Mutating a minibinder against a PD-(D/E)XK nuclease domain

The starting design was a minibinder of 65 residues, with two helices joined by a short loop. Its target was a PD-(D/E)XK nuclease domain-containing protein from Oceanivirga salmonicida, possibly represented here by a single domain, and modelling could not say reliably where on that protein the binder sat. All structures and binding outcomes described here were estimated by computation, and none has been measured.

Target sequence: KQVYAKDIKTYERAYRTLIATLFNLSGYYIAKVEQKAGIGEADIILLPAYMTRQAKLIELKCVDTPKDIENKHKEAKEQIEAKKYKDYFTDEQLEGLQIYTMICCNYEVSIREVK

Starting binder sequence: EELTEEEKEEKREEVELILPLIGKILIYIAEIVGPMIEDEEEKRRFLRHLANIYPSIAFIFRSAV

Computed backbone of the complex, before any changes:
Amino acid sequence: KQVYAKDIKTYERAYRTLIATLFNLSGYYIAKVEQKAGIGEADIILLPAYMTRQAKLIELKCVDTPKDIENKHKEAKEQIEAKKYKDYFTDEQLEGLQIYTMICCNYEVSIREVK
Amino acid sequence: EELTEEEKEEKREEVELILPLIGKILIYIAEIVGPMIEDEEEKRRFLRHLANIYPSIAFIFRSAV
């Protein structure tokens, strides 16, 4: 009864969980995963735990080949806009909201802030 | 049902690939969250906390295989 990630979607869920867990352990955020937002589900939403920092939104993708990383950052950015994930947030939260795309490849992670 | 010795060794090897990734993610968390902490003493506590997370996670992962 062994389960291990064998395809890109299974790896994606594992990475999402890992990243959310590490943000929770940091103590400054409450990480919520796969939250209904706009017309889809946002991968990771970080809400400030100590009332002193802006909320964050992270869209995560995985690729097998490093040359695809750039396109995946673009896809993630387009998905955030197309699915209207910002609708999750109140007007107050939207002020200062920081958005990131994270692309995981071969035990490496590429992080980019979306303006 | 039960992992073979070869499967256990494969898991140990994967752990040694995953742990550096976890360290890199913790560094990214420090870089993303740290600047948002205005109080310098609170920032130092945060950074020390993150630095302490890694050894604990490494112990758990290595002990599981």
């Amino acid at each position: 009864k062994q389960v291990y990630a064998k395809d890109i979607k299974t790896y994606e869920r594992a990475y999402r969980t890992l990243i959310a867990t590490l943000f929770n352990l940091s103590g400054y955020y409450i990480a919520k995963v796969e939250q209904k937002a706009g017309i889809g589900e946002a991968d990771i939403i970080l809400l400030p735990a100590y009332m002193t920092r802006q909320a964050k939104l992270i869209e995560l993708k995985c690729v097998d080949t490093p040359k695809d990383i750039e396109n995946k950052h673009k896809e993630a950015k387009e998905q955030i806009e197309a699915k209207k994930y910002k609708d999750y947030f109140t007007d107050e939260q939207l002020e200062g909201l920081q958005i990131y795309t994270m692309i995981c490849c071969n035990y490496e992670v590429s992080i980019r802030e979306v303006k | 049902e039960e992992l073979t010795e070869e499967e256990k060794e494969e898991k140990r090897e994967e752990v040694e690939l995953i742990l550096p990734l976890i360290g890199k993610i913790l560094i990214y968390i420090a870089e993303i969250v740290g600047p948002m902490i205005e109080d310098e003493e609170e920032k130092r506590r945060f950074l020390r906390h993150l630095a302490n997370i890694y050894p604990s996670i490494a112990f758990i992962f290595r002990s599981a295989v």

Every mutation was made in the binder. Each variant was built on, and compared with, the best design up to that point, called the reference.

The first variant, with histidine in place of both Leu17 and Tyr28 in the first helix, was expected to hurt binding. Both positions became less hydrophobic, but neither design had a dependable placement, so contacts could not explain the result. The starting design remained the reference.

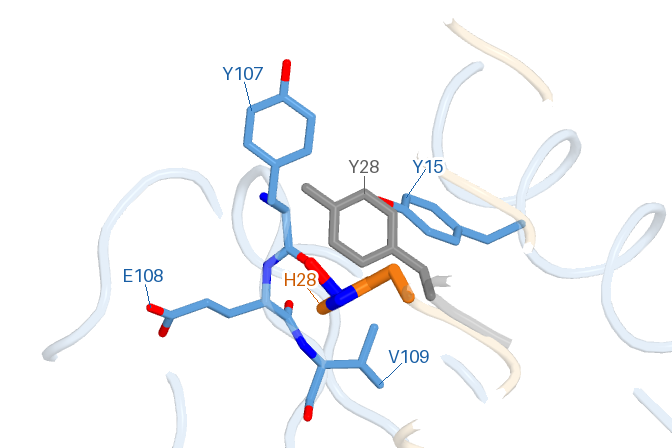
Histidine (orange) in place of Tyr28 (gray) near the target's Tyr15, Tyr107, Glu108 and Val109 (blue), with the old binder laid onto the new pose. Throughout, dashed lines are the polar contacts of just the one model drawn; the text counts only contacts that most of the models share.

Serine in place of Phe46, in the second helix, was expected to hurt and was discarded. Losing an aromatic ring could have cost packing within the binder or against the target, but the pose was too uncertain to tell.

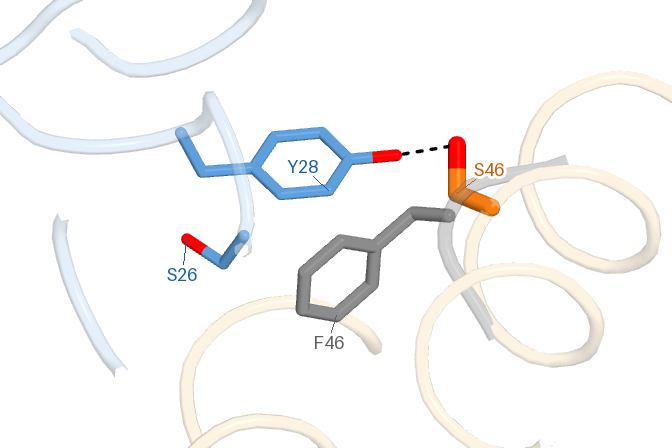
Serine in place of Phe46, with the target's Ser26 and Tyr28.

Glycine in place of Glu14, together with methionine in place of Ile25, was predicted to hurt, and the pair was dropped. Glycine tends to destabilize helices, though without trustworthy contacts neither of these first-helix mutations could be blamed.

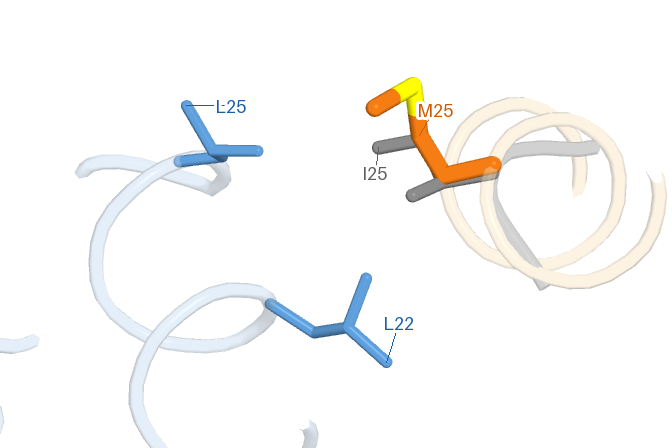
Methionine in place of Ile25 near the target's Leu22 and Leu25, with the old binder laid onto the new pose.

With valine in place of Leu21 in the first helix and glutamine in place of Ile37 in the loop, predicted binding was about the same. The binder still had no settled position, so the tie revealed little about either residue. The reference stood.

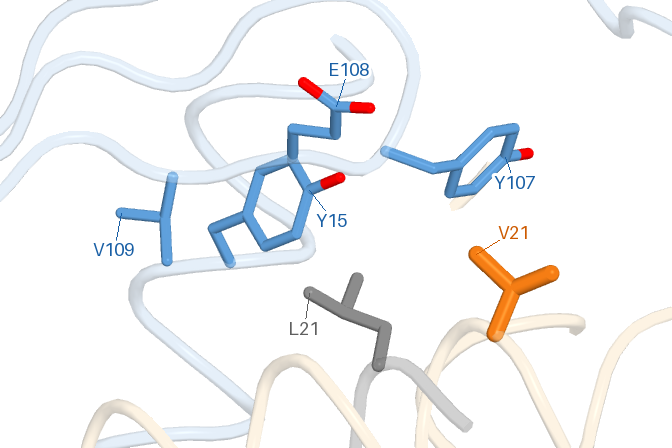
Valine in place of Leu21, with the target's Tyr15, Tyr107, Glu108 and Val109.

Glutamate in place of Met36, at the end of the first helix, was expected to help greatly. A well-defined pose emerged, in which Glu36 formed a salt bridge with the target's Lys56, made hydrogen bonds to its Tyr29 and the backbone of its Gln54, and rested against Thr52 and Gln54. A carboxylate can pair with a positive charge and accept several hydrogen bonds at once, which methionine cannot, and this probably fixed the helix in position. The variant became the reference.

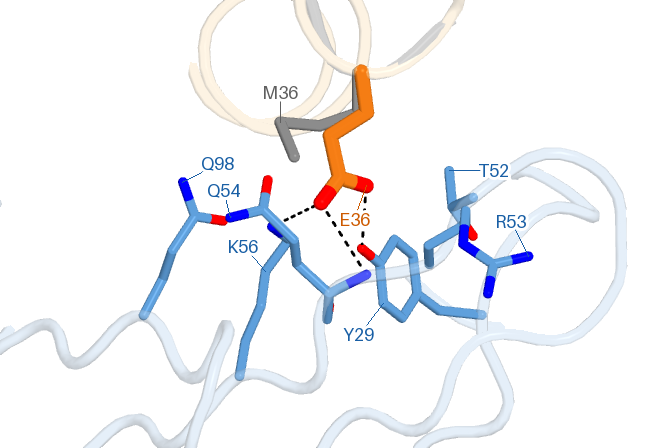
Glutamate in place of Met36, with the target's Tyr29, Thr52, Gln54 and Lys56.

Phenylalanine in place of Leu17 was expected to hurt. Both side chains lay against the target's Tyr107, so the ring found no new partner. Elsewhere the binder's Ile25 reached the target's Leu18, but Glu14 lost its hydrogen bond and packing with Tyr107, and Lys24 left the target's Val109. The extra bulk may have nudged the helix, and leucine was retained.

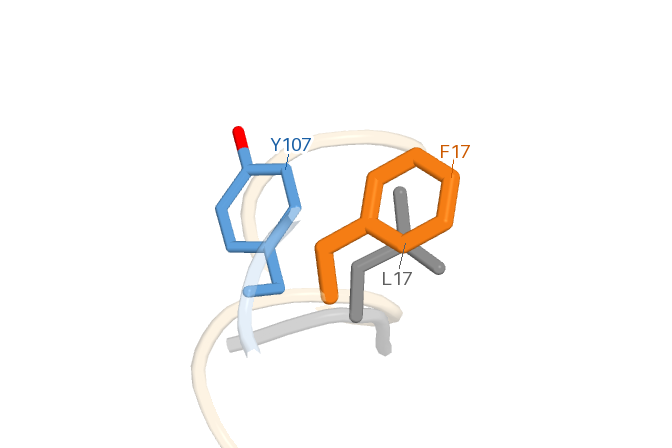
Phenylalanine in place of Leu17, with the target's Tyr107.

A large loss of binding was predicted for leucine in place of Val33, in the first helix. Valine had nestled among the target's Phe23, Tyr28 and Tyr29. Leucine kept Phe23 and Tyr29 but exchanged Tyr28 for Lys56, while the binder's Glu14 no longer leaned on Tyr107. The longer side chain may have crowded the lysine that paired with Glu36. Valine stayed.

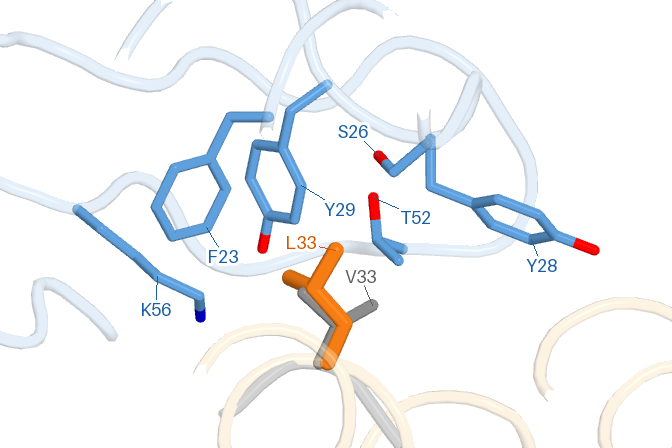
Leucine in place of Val33, with the target's Phe23, Tyr28, Tyr29 and Lys56.

Leucine in place of Ile22, midway along the first helix, was expected to hurt badly and was rejected. Isoleucine had touched the target's Leu18 and Leu22, whereas leucine touched only the latter. As the two are isomers, shape was the likely cause: isoleucine branches next to the backbone, and leucine one carbon farther out.

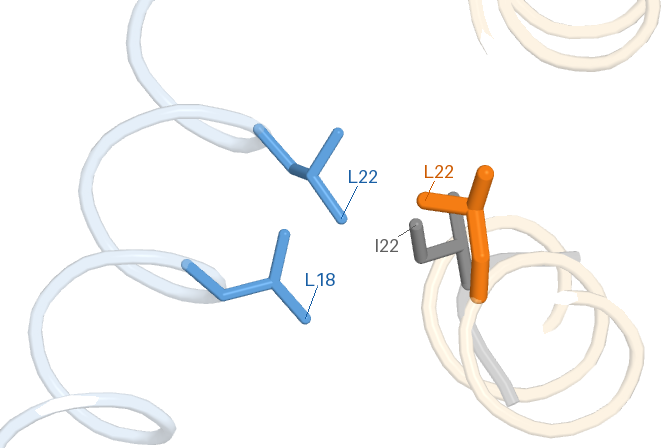
Leucine in place of Ile22, with the target's Leu18 and Leu22.

Two second-helix mutations, glutamine in place of Glu42 and isoleucine in place of Leu50, left predicted binding essentially unchanged. Glutamine preserved the hydrogen bond to the target's Tyr28 and the contact with its Met51, though it no longer packed against the tyrosine. Isoleucine met the target's Ser26 as leucine had. The hydrogen bond apparently did not require a charge, and the reference was kept.

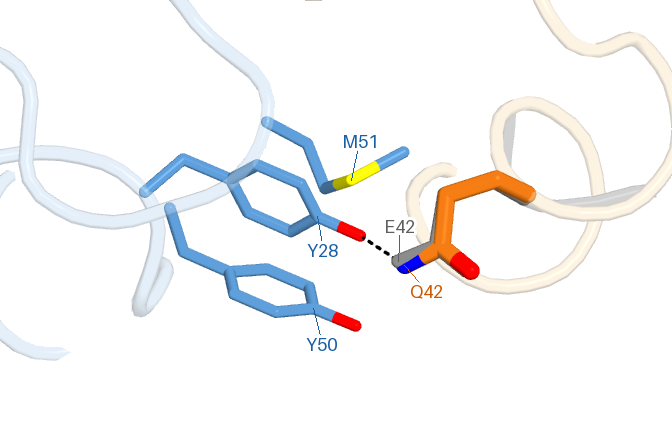
Glutamine in place of Glu42, with the target's Tyr28, Tyr50 and Met51.

Proline in place of Glu36 was expected to hurt severely. The binder lost its defined placement, and with it the links to the target's Tyr29, Gln54 and Lys56. Proline has no polar side-chain group to replace the carboxylate and may also have distorted the end of the helix. Glutamate was retained.

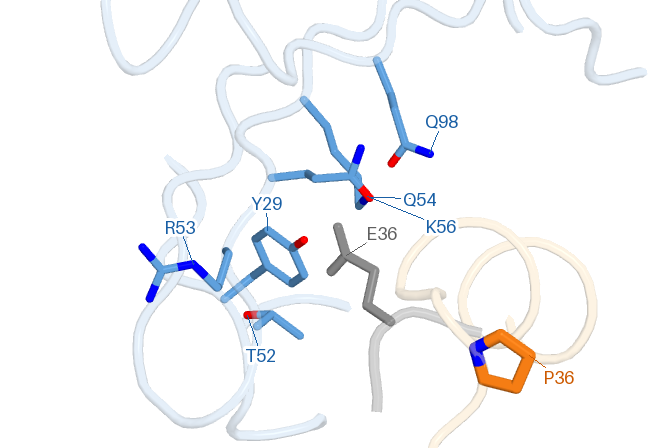
Proline in place of Glu36 near the target's Tyr29, Gln54 and Lys56, with the variant laid onto the earlier design's pose.

Isoleucine in place of Leu21 was predicted to hurt and was set aside. Leucine had spanned the target's Tyr15, Tyr107, Glu108 and Val109, but isoleucine reached only the tyrosines. The binder's Glu14 and Lys24 also parted from Tyr107 and Val109 respectively, while Ile25 gained Leu18. In this pose, branching farther from the backbone seemed to cover the site better.

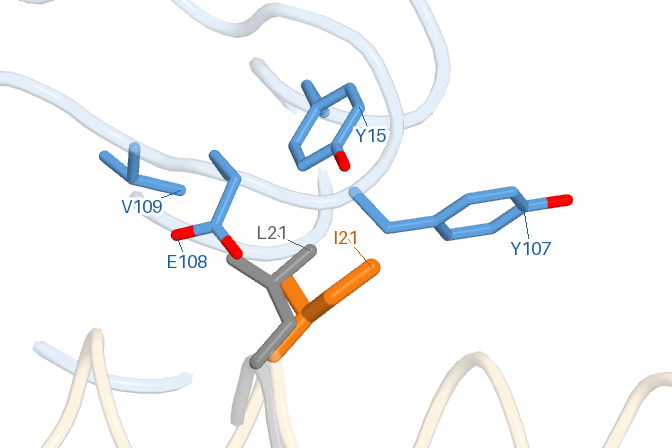
Isoleucine in place of Leu21, with the target's Tyr15, Tyr107, Glu108 and Val109.

Methionine in place of Glu36, combined with tyrosine in place of Phe46, was expected to hurt greatly. Methionine only rested against the target's Gln54, with no salt bridge or hydrogen bonds. Tyrosine kept the contact with the target's Tyr28 and added Ser26, while the binder's Val33 lost Phe23. Given the earlier comparison of methionine and glutamate alone, position 36 was the likely cause. Neither mutation was kept.

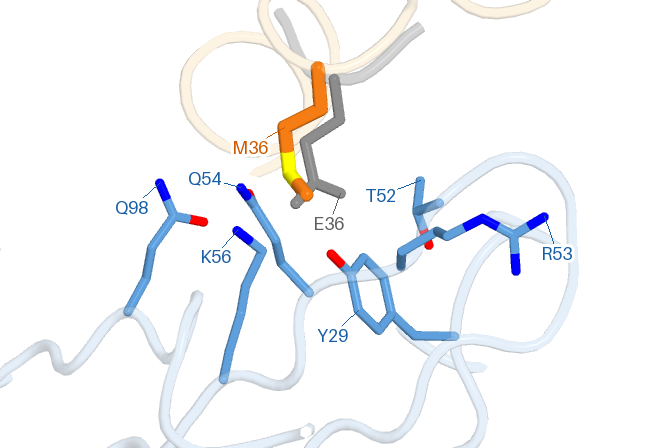
Methionine in place of Glu36, with the target's Tyr29, Thr52, Gln54 and Lys56.

For tyrosine in place of Ile29, in the first helix, the prediction was much weaker binding. Isoleucine had sat against the target's Leu22 and Phe23. Tyrosine kept Phe23, reached the target's Tyr29 and made a hydrogen bond to its Ser26, but left Leu22. The binder's Ile25 gained Phe23, yet Leu26 lost Leu22, and Val33 lost Phe23 and the target's Tyr28. The new hydrogen bond apparently could not repay the disturbed hydrophobic packing, and isoleucine stayed.

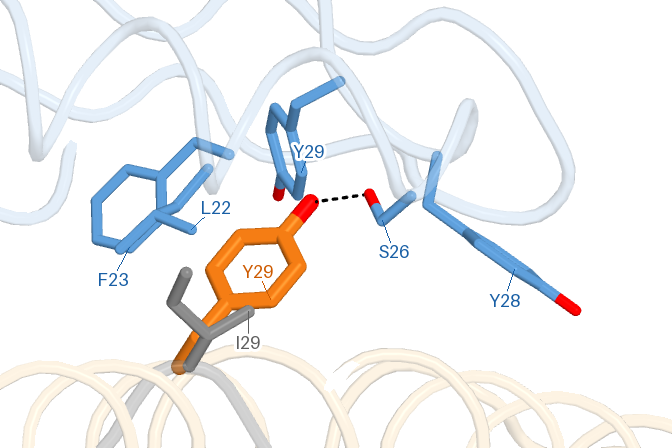
Tyrosine in place of Ile29, with the target's Leu22, Phe23, Ser26 and Tyr29.

Valine in place of Ile22, along with aspartate in place of Pro55, was expected to help. Valine touched the target's Leu18 but no longer its Leu22. The binder's Leu21 and Ile25 both gained Leu18, although Leu21 lost Glu108 and Glu14 lost its hold on Tyr107. Position 55 made no lasting target contact in either form. A smaller residue still branched near the backbone may have let the first helix settle closer, or removing proline may have steadied the second helix; the two effects were not separated. Both mutations entered the reference.

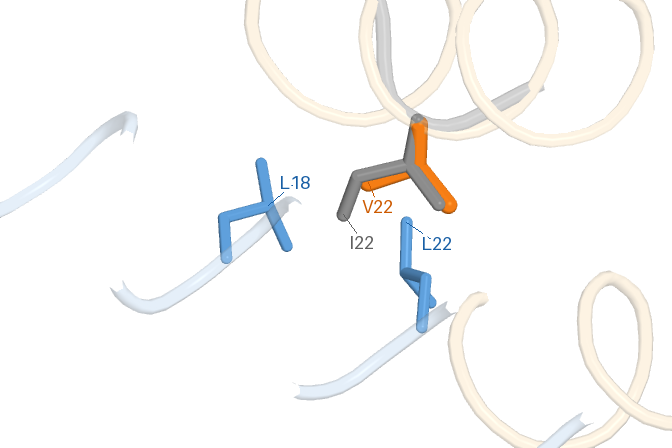
Valine in place of Ile22, with the target's Leu18 and Leu22.

Asparagine in place of Glu1 and arginine in place of Pro20 were together expected to help. Neither position, at the chain's start or within the first helix, engaged the target steadily before or after, but the binder's Glu14 regained its hydrogen bond to the target's Tyr107. Removing a proline may have regularized the helix, though neither mutation was tested alone. This variant became the reference.

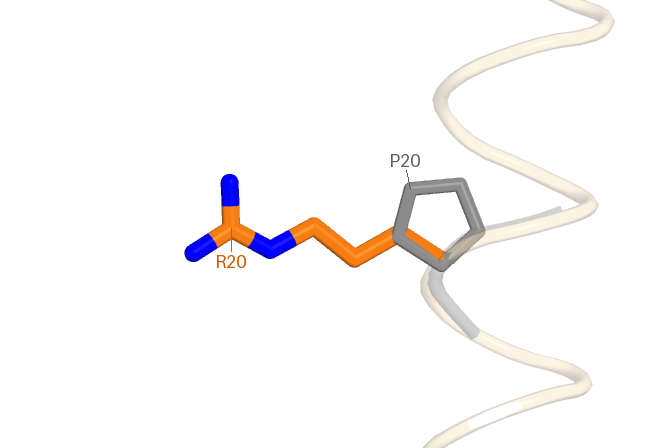
Arginine in place of Pro20, with no target residue near enough to be drawn.

Phenylalanine in place of Tyr28, paired with leucine in place of Ile29, was predicted to hurt. The tyrosine had made a hydrogen bond to the backbone of the target's Val109 and lain against Val109 and Ile111. Phenylalanine, lacking the hydroxyl, kept Ile111 but shifted toward Phe23, Tyr100 and Met102. Leucine kept Phe23 and traded the target's Leu22 for Ser26. The binder's Lys24 and Glu36 gained hydrogen bonds to the target backbone and Ile32 reached Phe23, while Leu50 lost Ser26. Either the missing hydroxyl or the altered branching could have been responsible, and both mutations were dropped.

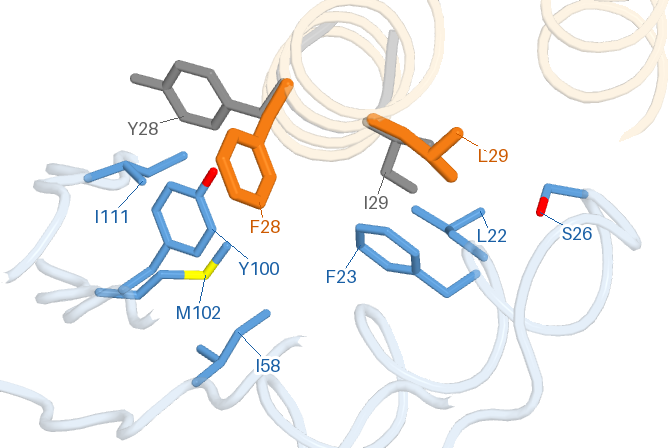
Phenylalanine in place of Tyr28 and leucine in place of Ile29, with the target's Leu22, Phe23, Ser26, Tyr100, Met102 and Ile111.

Lysine in place of Leu17 was expected to make little difference. It lay against the target's Tyr107 just as leucine had, presumably through the hydrocarbon part of its side chain. The reference kept leucine.

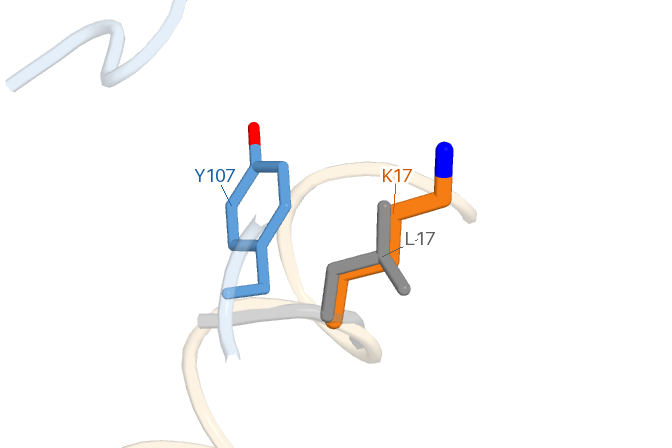
Lysine in place of Leu17, with the target's Tyr107.

Leucine in place of Glu36 was expected to hurt greatly and was discarded. As with proline, the pose became uncertain. A hydrocarbon side chain could neither pair with the target's Lys56 nor accept hydrogen bonds from Tyr29 and Gln54, a shortcoming that probably explained much of the loss with methionine and proline too.

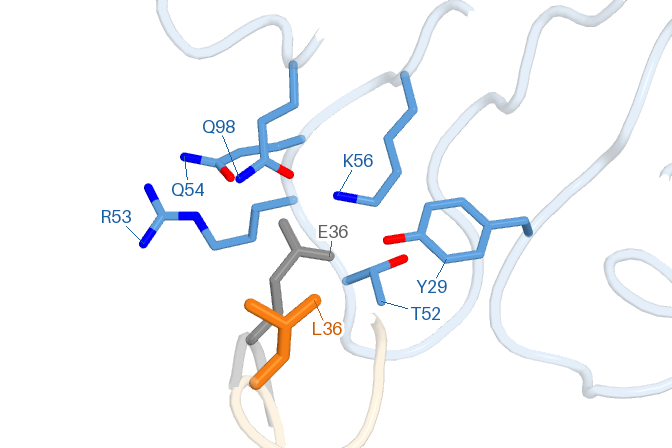
Leucine in place of Glu36, with the target's Tyr29, Gln54 and Lys56.

The best design overall therefore carried Asn1, Arg20, Val22, Glu36 and Asp55. It had a confidently modelled interface and was predicted to bind far better than the starting design.

Final binder sequence: NELTEEEKEEKREEVELILRLVGKILIYIAEIVGPEIEDEEEKRRFLRHLANIYDSIAFIFRSAV

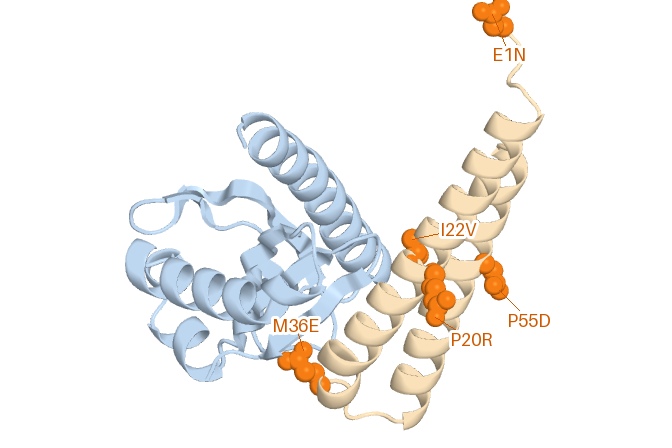
The final complex, with the target in pale blue, the binder in pale orange and the side chains that differ from the start as orange spheres.

Above all, the predictions favored glutamate at binder position 36, facing the target's Lys56, Tyr29 and Gln54. Next came closely fitted aliphatic side chains along the first helix. Val22, Ile25, Leu26 and Ile29 together covered the target's Leu18, Ile19, Leu22 and Phe23, while Val33 met its Tyr28 and Tyr29 and Leu21 bridged Tyr15 and the stretch from Tyr107 to Val109. The favored arrangement also included the binder's Tyr28, whose hydroxyl could bond to the Val109 backbone, and Ile32 against the target's Tyr100 and Ile111.

The edges appeared more tolerant, accepting leucine or lysine at binder position 17 and glutamine at 42 together with isoleucine at 50. Both variants that removed a proline from a helix were favored, although each carried another mutation. The predictions argued against nonpolar residues at position 36, aromatic rings at 17 and 29, leucine at 22 and 33, and isoleucine at 21. On this target's hydrophobic surface, the shape of a side chain appeared to matter more than added bulk.